The target was a HxlR family transcriptional regulator from Flavobacteriaceae.

Target sequence: MSLIGTKWKPLILFHLLEGGLRSGVLQKKILGISNKMFTQTVRELEKDGLITRTVFPVVPPKVEYRLSPRGKSLEAILRSLDKWGLEDCKK

Starting minibinder: MSIAEKRAMIEPIERIIGILWQQILRLLRELRQQRPGSPAFRRDRRRLIRALREFFYNLRAHARLVEQVYEAEAQQ

Co-folded model of the target and the binder:
């Protein structure tokens, strides 16, 4: 994986924290990402088991991305550590 | 900041986010290899907490800048 692809993964994961997003909406959250890089990155995240892709059987097909259960557990761990650090600093 | 300055700030923030993401993943891996309560464990945990704060700060700043650029361009 290139360093360029590395920066796109956390950005995509961040925007999925509040719920699933249509592919076009998600891509727009990341200014300047090419269609090729977006497709590559979501494919890698799906392969990593961190997001799921849903294709709705409508015309034209609608594609939605969402955090997987494993992706949500990773987010919960990272958020818990962040919250714990804020409490520690307040001392 | 102008729209052009906001656009110019987006890529550096994305780079920082990527660097912090890799640092966080590395620190998580290292923590699993250390005894809880050891000096190395406590040091790495502190570094992880700091990296997480910077990570989320930059993610929020990035989201705000992107939104501001879209809003400003929509008014043109």
């Amino acid at each position: 994986m290139s360093l360029i692809g590395t920066k796109w993964k956390p950005l995509i994961l961040f925007h999925l924290l509040e719920g699933g997003l249509r592919s076009g909406v998600l891509q727009k959250k990341i200014l300047g990402i090419s269609n090729k890089m977006f497709t590559q990155t979501v494919r890698e995240l799906e392969k990593d088991g961190l997001i799921t892709r849903t294709v709705f059987p409508v015309v034209p097909p609608k594609v939605e991305y969402r955090l997987s259960p494993r992706g949500k557990s990773l987010e919960a761990i990272l958020r818990s550590l962040d919250k714990w650090g804020l409490e520690d600093c307040k001392k | 900041m102008s729209i052009a300055e906001k656009r110019a700030m987006i890529e550096p923030i994305e780079r920082i986010i990527g660097i912090l993401w890799q640092q966080i993943l590395r620190l998580l891996r290292e923590l699993r290899q250390q005894r809880p309560g050891s000096p190395a464990f406590r040091r790495d945990r502190r570094r992880l907490i700091r990296a997480l704060r910077e990570f989320f700060y930059n993610l929020r700043a990035h989201a705000r800048l992107v939104e501001q650029v879209y809003e400003a361009e929509a008014q043109q």

All structures and binding outcomes here were computed, with no experimental measurement behind them.

Round 1 tried R7Q/L48T/F56M/R60L, and computed binding went far down from the starting design. Binder Leu48 had rested against target Leu81, while binder Arg7, Phe56 and Arg60 had grazed target Leu31, Leu78 and Phe14, respectively. The variant could not be placed reliably on the target. Poorer hydrophobic packing by the smaller, polar threonine may have contributed, but no edit was isolated.

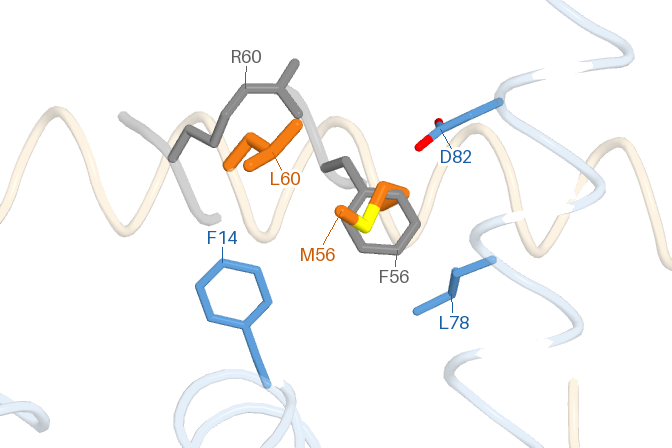
F56M and R60L near target Phe14, Leu78 and Asp82, with old side chains gray, new ones orange and target residues blue. Only one of the repeated predictions is pictured each time, with dashes for its possible hydrogen bonds; some don't hold up in repeat predictions, and the text doesn't count them.

Round 2, L28K, lowered predicted affinity. On binder helix 1, Leu28 had brushed target Leu78 and Leu81; lysine brushed Leu74 and Ile77 instead. Binder Leu48 and Ile49 also lost their packing on target Leu81 and Gly85, suggesting that the change unsettled the neighboring helix.

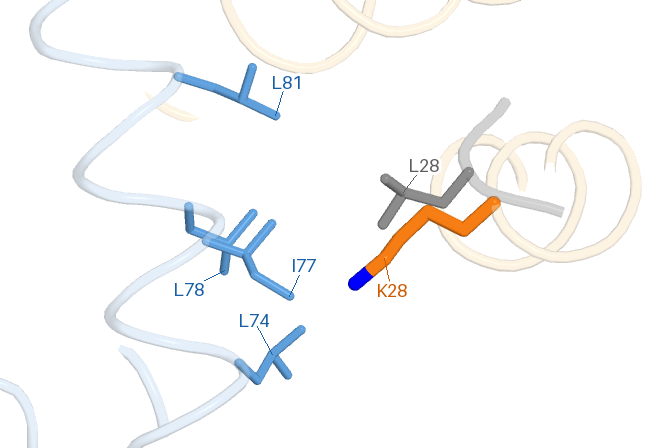
L28K beside target Leu74, Ile77, Leu78 and Leu81.

With I17V/A63W/V66D in round 3, computed binding dropped steeply. Binder Ile17 had packed against target Pro10, and binder Val66 against target Leu31, while binder Ala63 lay close to target Phe14 and His15. No dependable pose emerged. A charge facing leucine and a bulky ring replacing alanine were both plausible causes.

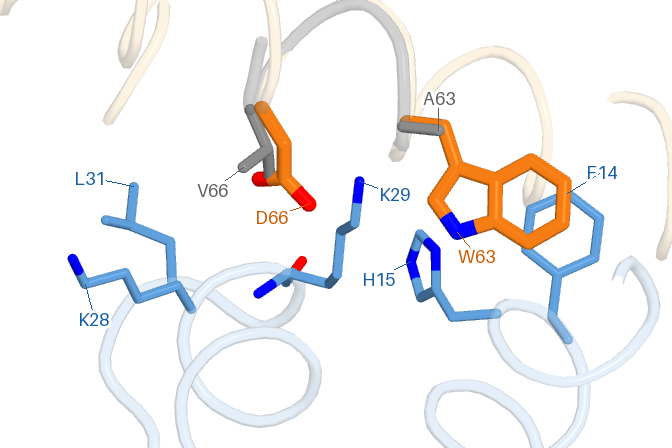
A63W and V66D laid onto the earlier pose, near target Phe14, His15 and Leu31.

Round 4 made L52S, and predicted affinity was higher. On binder helix 2, Leu52 had packed against target Leu78; serine hydrogen-bonded to that residue's backbone. Binder Ile24 gained packing on target Leu78, as did binder Arg60 on target Phe14. The small hydroxyl side chain probably supplied a polar anchor while letting its neighbors settle closer. This became the current lead.

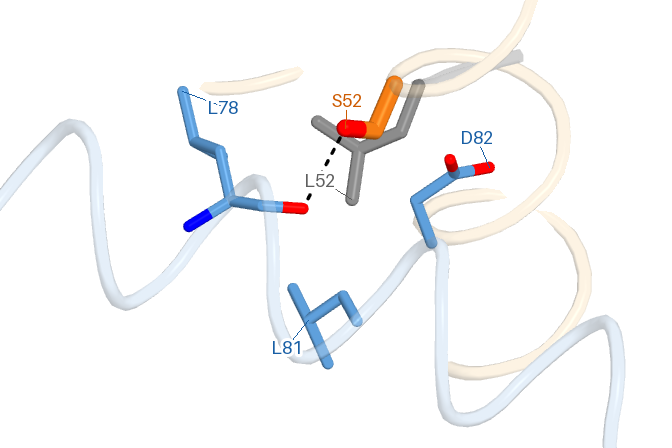
L52S with target Leu78, Leu81 and Asp82.

F56N, in round 5, sent computed binding down. Binder Phe56 on helix 2 had lain against target Leu78, whereas asparagine bonded to its backbone and touched target Asp82. New packing by binder Phe55 and Ala63 apparently did not repay the losses: binder Arg53's salt bridge to target Asp82, and the packing of binder Leu59 and Arg60 on target Leu11 and Phe14.

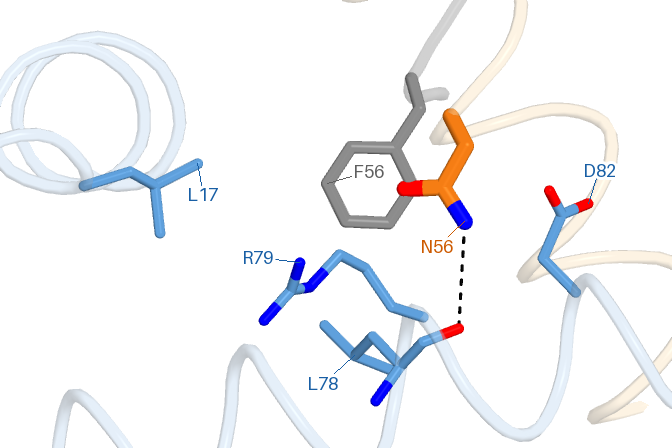
F56N among target Leu78, Arg79 and Asp82.

Round 6 combined I10V/E14A/Q22E/I49K, and computed binding went up. On binder helix 1, Val10 sat more firmly on target Leu31 than isoleucine had, and Glu22 reached target Thr6 where glutamine had lacked a stable partner. Binder Ala14 gave up the salt bridge to target Lys7, but binder Glu11 took it over, which presumably softened the loss. On helix 2, binder Lys49 kept contact with target Leu81 but not Gly85. No edit could be credited alone, and all four entered the current lead.

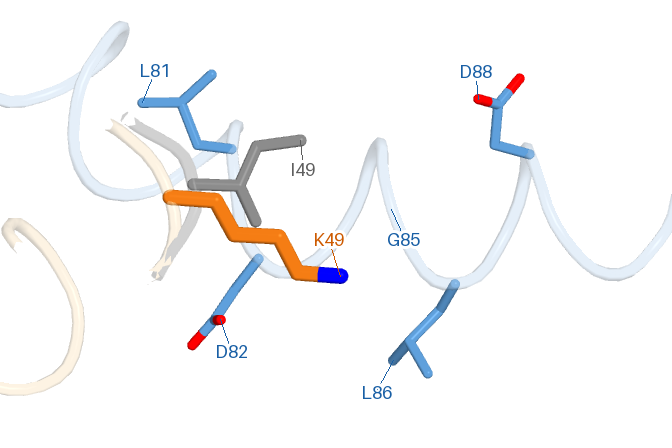
I49K near target Leu81, Gly85 and Asp88.

Round 7 applied F56N to this new background, and predicted affinity was lower. The ring's packing on target Leu78 and Arg79 gave way to hydrogen bonds with target Ser80 and the backbone of Ile77 and Arg79, with Arg79 packing retained. The pose shifted: binder Ile24 and Leu28 moved onto target Ile77, while binder Leu48 and Lys49 left target Leu81. The added polar bonds seemed insufficient to offset the packing surrendered.

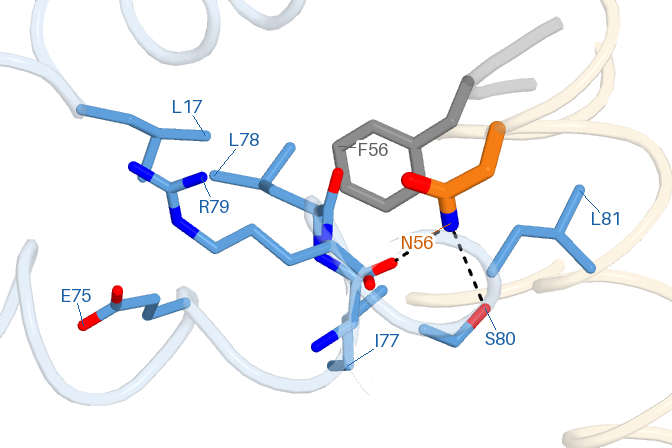
F56N with target Ile77, Leu78, Arg79 and Ser80.

Computed binding was about the same after I19F in round 8, and the edit was not kept. Binder Ile19 on helix 1 had only skimmed target Leu3, and phenylalanine found no lasting partner, consistent with a peripheral position.

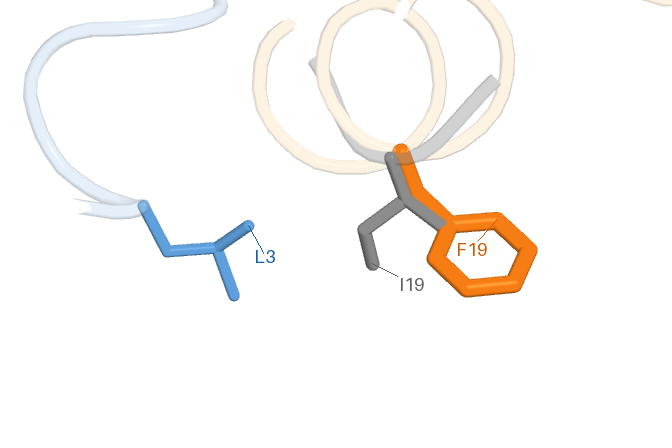
I19F beside target Leu3.

Round 9 tested L59Y, and computed binding went down. Binder Leu59 on helix 2 had spanned target Leu11 and Phe14. Tyrosine kept Phe14 and bonded to the backbone of target Phe14 and His15, but left Leu11, and binder Arg60 slipped off Phe14. Despite gains elsewhere, including a salt bridge from binder Lys49 to target Asp88, leucine appeared to fit this hydrophobic patch better.

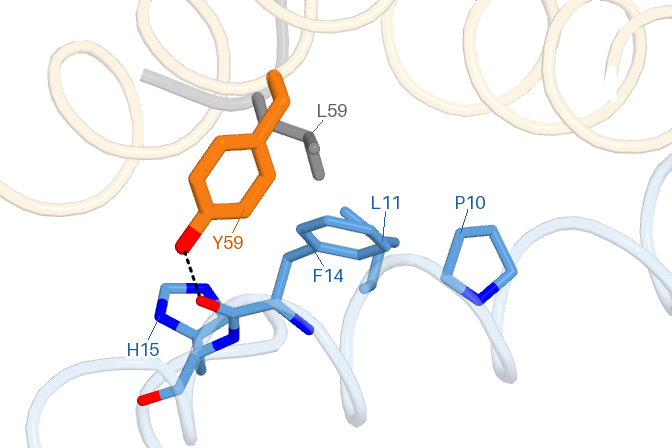
L59Y facing target Leu11, Phe14 and His15.

Predicted affinity was far lower with G18S/E22Q/Y70W in round 10. Binder Ser18 pressed closer to target Lys7 than glycine had, and binder Gln22 stayed on target Thr6. Binder Trp70 preserved tyrosine's bond to the target Lys28 backbone and its contact with Leu31, but lost the packing on Lys28. Binder Phe56 also left target Arg79. These modest changes did not explain so large a fall.

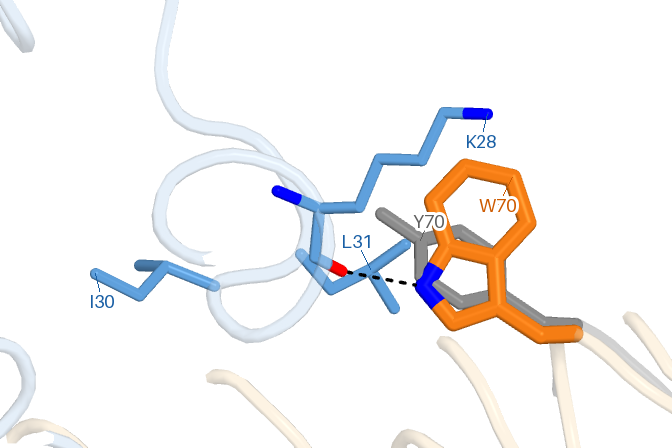
Y70W near target Lys28, Ile30 and Leu31.

Round 11 introduced R7G/L48D/R53D/L59K; computed binding went sharply down. With no trustworthy pose, only the old contacts offered clues. Binder Arg7 had been marginal, but charges replaced leucines that had covered target Leu81, Leu11 and Phe14. Binder Arg53, formerly paired with target Asp82, became an acid likely to repel it. Any of these could have mattered.

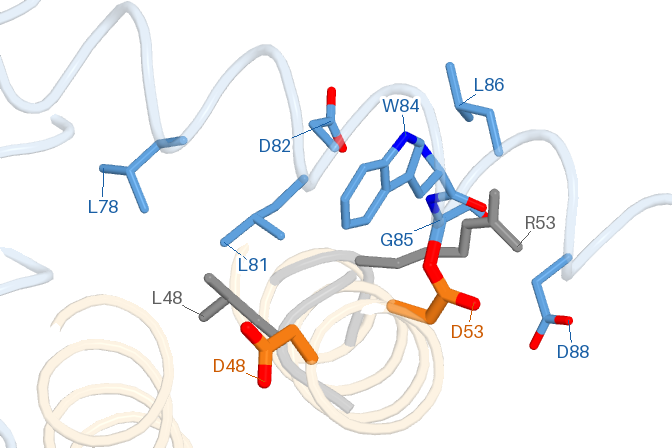
R53D and L48D with target Leu81, Asp82 and Trp84.

In round 12, F55L raised predicted affinity. Binder Phe55 on helix 2 had leaned on target Pro10, yet leucine made no persistent target contact. Neighboring binder Phe56 gained packing on target Phe14, so removing one ring may have let the next sit better. The edit joined the current lead.

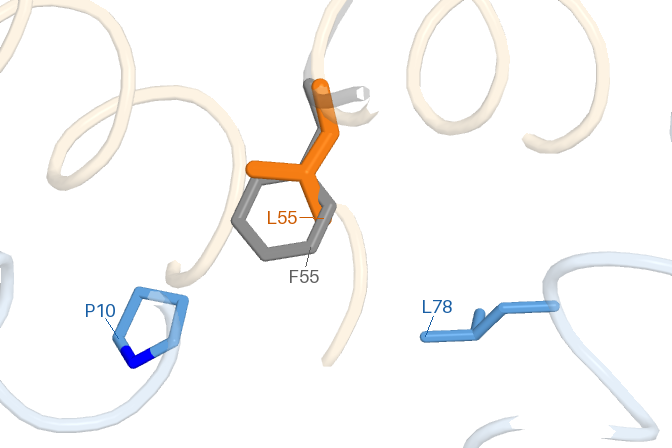
F55L near target Pro10 and Leu78.

Round 13 brought V10I/I17V/G18K/A63G, and predicted affinity was much lower. Binder Ile10 still met target Leu31, and binder Lys18 reached across target Leu3, Thr6 and Lys7. However, binder Val17 held target Pro10 while losing Leu11, and binder Gly63 lost alanine's light touch on target Phe14 and His15. Thinner hydrophobic coverage and a helix-weakening glycine were possible causes.

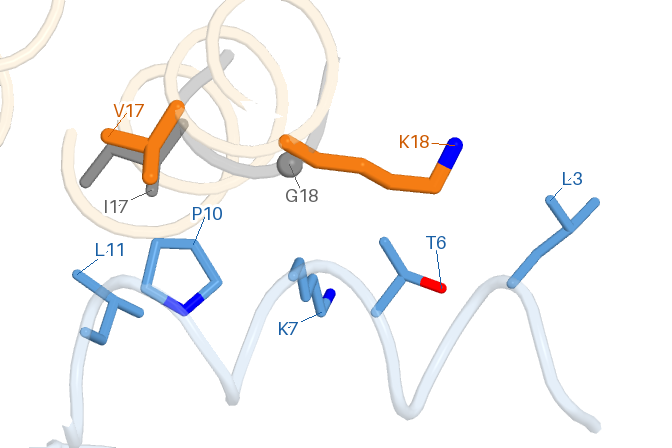
G18K and I17V with target Leu3, Thr6, Lys7, Pro10 and Leu11.

I24V left computed binding essentially level in round 14. On binder helix 1, valine packed against target Leu78, which isoleucine had by then only grazed. The closer contact brought no evident benefit, and the current lead kept isoleucine.

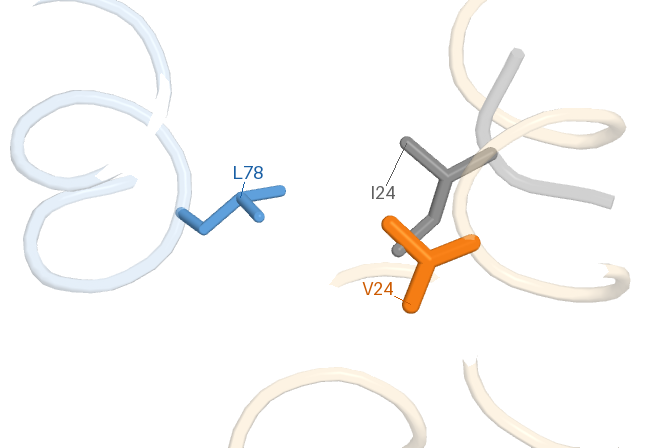
I24V beside target Leu78.

Round 15 made R7F/R15N/I17P/R60N, and computed binding fell a long way. Binder Phe7 and Asn60 maintained contact with target Leu31 and Phe14, and binder Asn15 gained a hydrogen bond to target Lys7. Binder Pro17 retained target Pro10 but lost Leu11, and binder Phe56 lost target Arg79. Proline, which lacks the backbone NH that a helix needs, was a likely but unproven culprit.

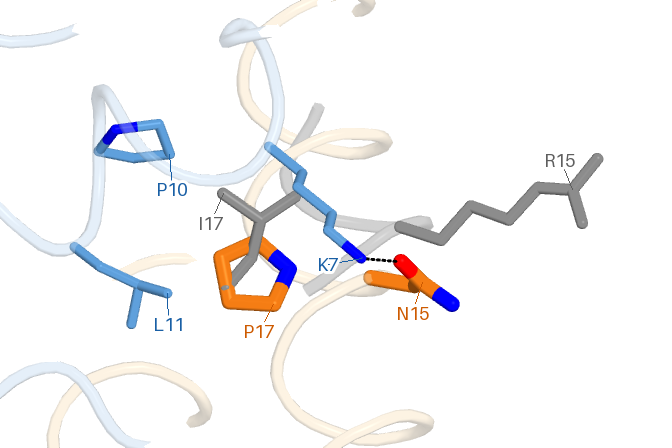
I17P and R15N near target Lys7, Pro10 and Leu11.

Predicted affinity held about steady with E54D in round 16. Neither acid at this position on binder helix 2 engaged the target consistently, which probably explained the indifference. The edit was not carried forward.

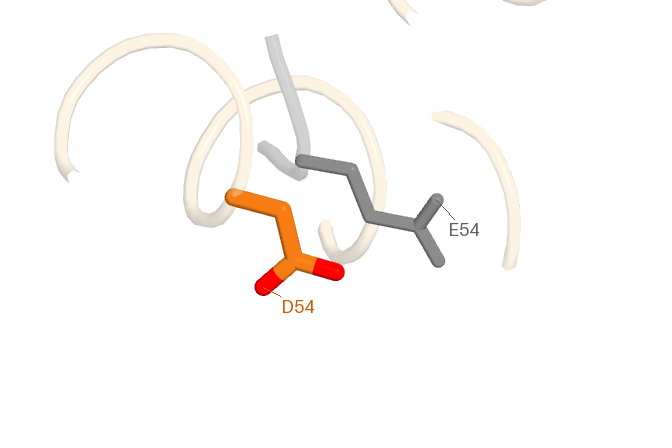
E54D, with no target residue close enough to draw.

Round 17, R7W, took computed binding down. On binder helix 1, both arginine and tryptophan packed against target Leu31, so the contacts left the decline unexplained.

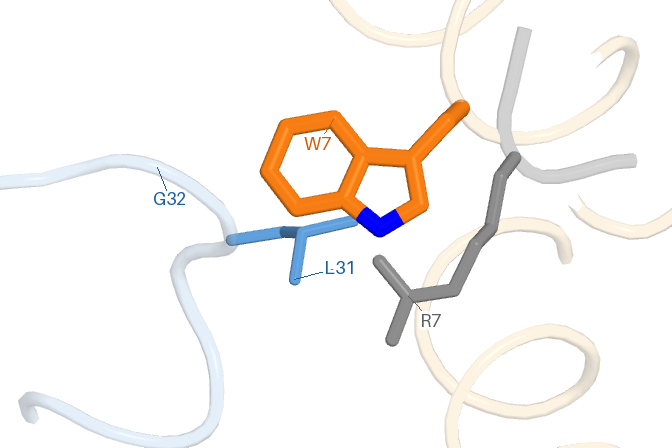
R7W beside target Leu31 and Gly32.

Round 18 tried L28R/F56N/Y57A, and predicted affinity was higher. Binder Arg28 lay against target Ile77, where leucine had only brushed target Leu74. Binder Asn56 exchanged ring packing on target Phe14 and Leu78 for a bond to the Leu78 backbone, while contacting target Arg79 and Ser80. Binder position 57 had no stable contact before or after. Binder Ser52 moved its backbone bond from target Leu78 to Ile77, which binder Ile24 also met, while binder Leu48 and Arg60 lost their packing. F56N alone had twice lowered computed binding, so its effect probably depended on the accompanying edits or the earlier F55L. All three edits were kept.

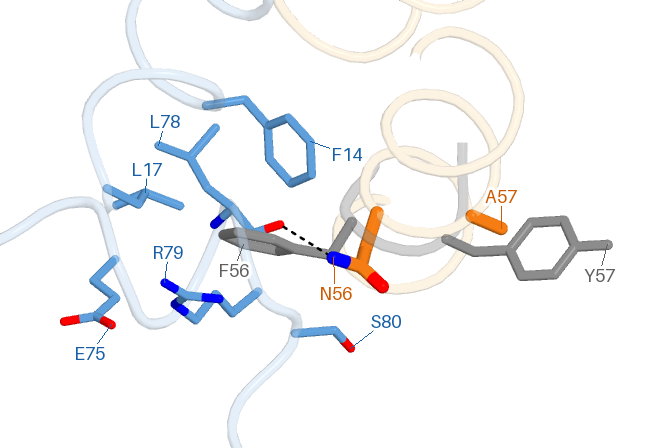
F56N and Y57A near target Phe14, Leu78, Arg79 and Ser80.

That design was the best overall, with predicted affinity far higher than at the start. It carried I10V/E14A/Q22E/L28R/I49K/L52S/F55L/F56N/Y57A, and its interface was modelled with confidence.

Final sequence: MSIAEKRAMVEPIARIIGILWEQILRLRRELRQQRPGSPAFRRDRRRLKRASRELNANLRAHARLVEQVYEAEAQQ

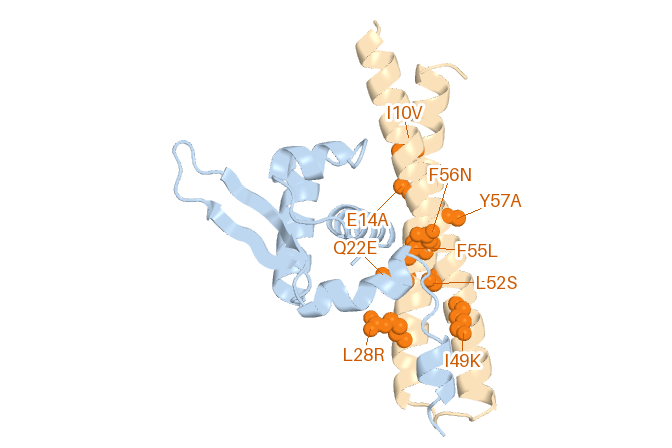
The whole final complex, with the target pale blue, the binder pale orange and side chains that differ from the start as orange spheres.

Against this target, the predictions favored a hydrophobic center: binder Ile17, Trp21 and Leu59, supported by His62, covering target Pro10, Leu11, Leu13 and Phe14. Target Leu31 was surrounded by binder Arg7, Val10, Val66, Val69 and Tyr70, with the tyrosine also bonding to the target Lys28 backbone. Acidic binder Glu11 and Glu22 partnered target Lys7 and Thr6. Along target Ile77 to Ser80, the predictions favored small polar side chains able to reach the backbone, flanked by packing from binder Ile24 and Arg28. Binder Ser52 helped on its own, whereas Asn56 was favored only in combination.

The predictions disfavored tyrosine at binder position 59, tryptophan at 7 and lysine at 28. They also ran against combinations that shortened binder Ile17, replaced it with proline, or put charges at binder positions 48, 59 and 66. Extra hydrogen bonds often failed to raise computed binding when nearby hydrophobic packing was lost.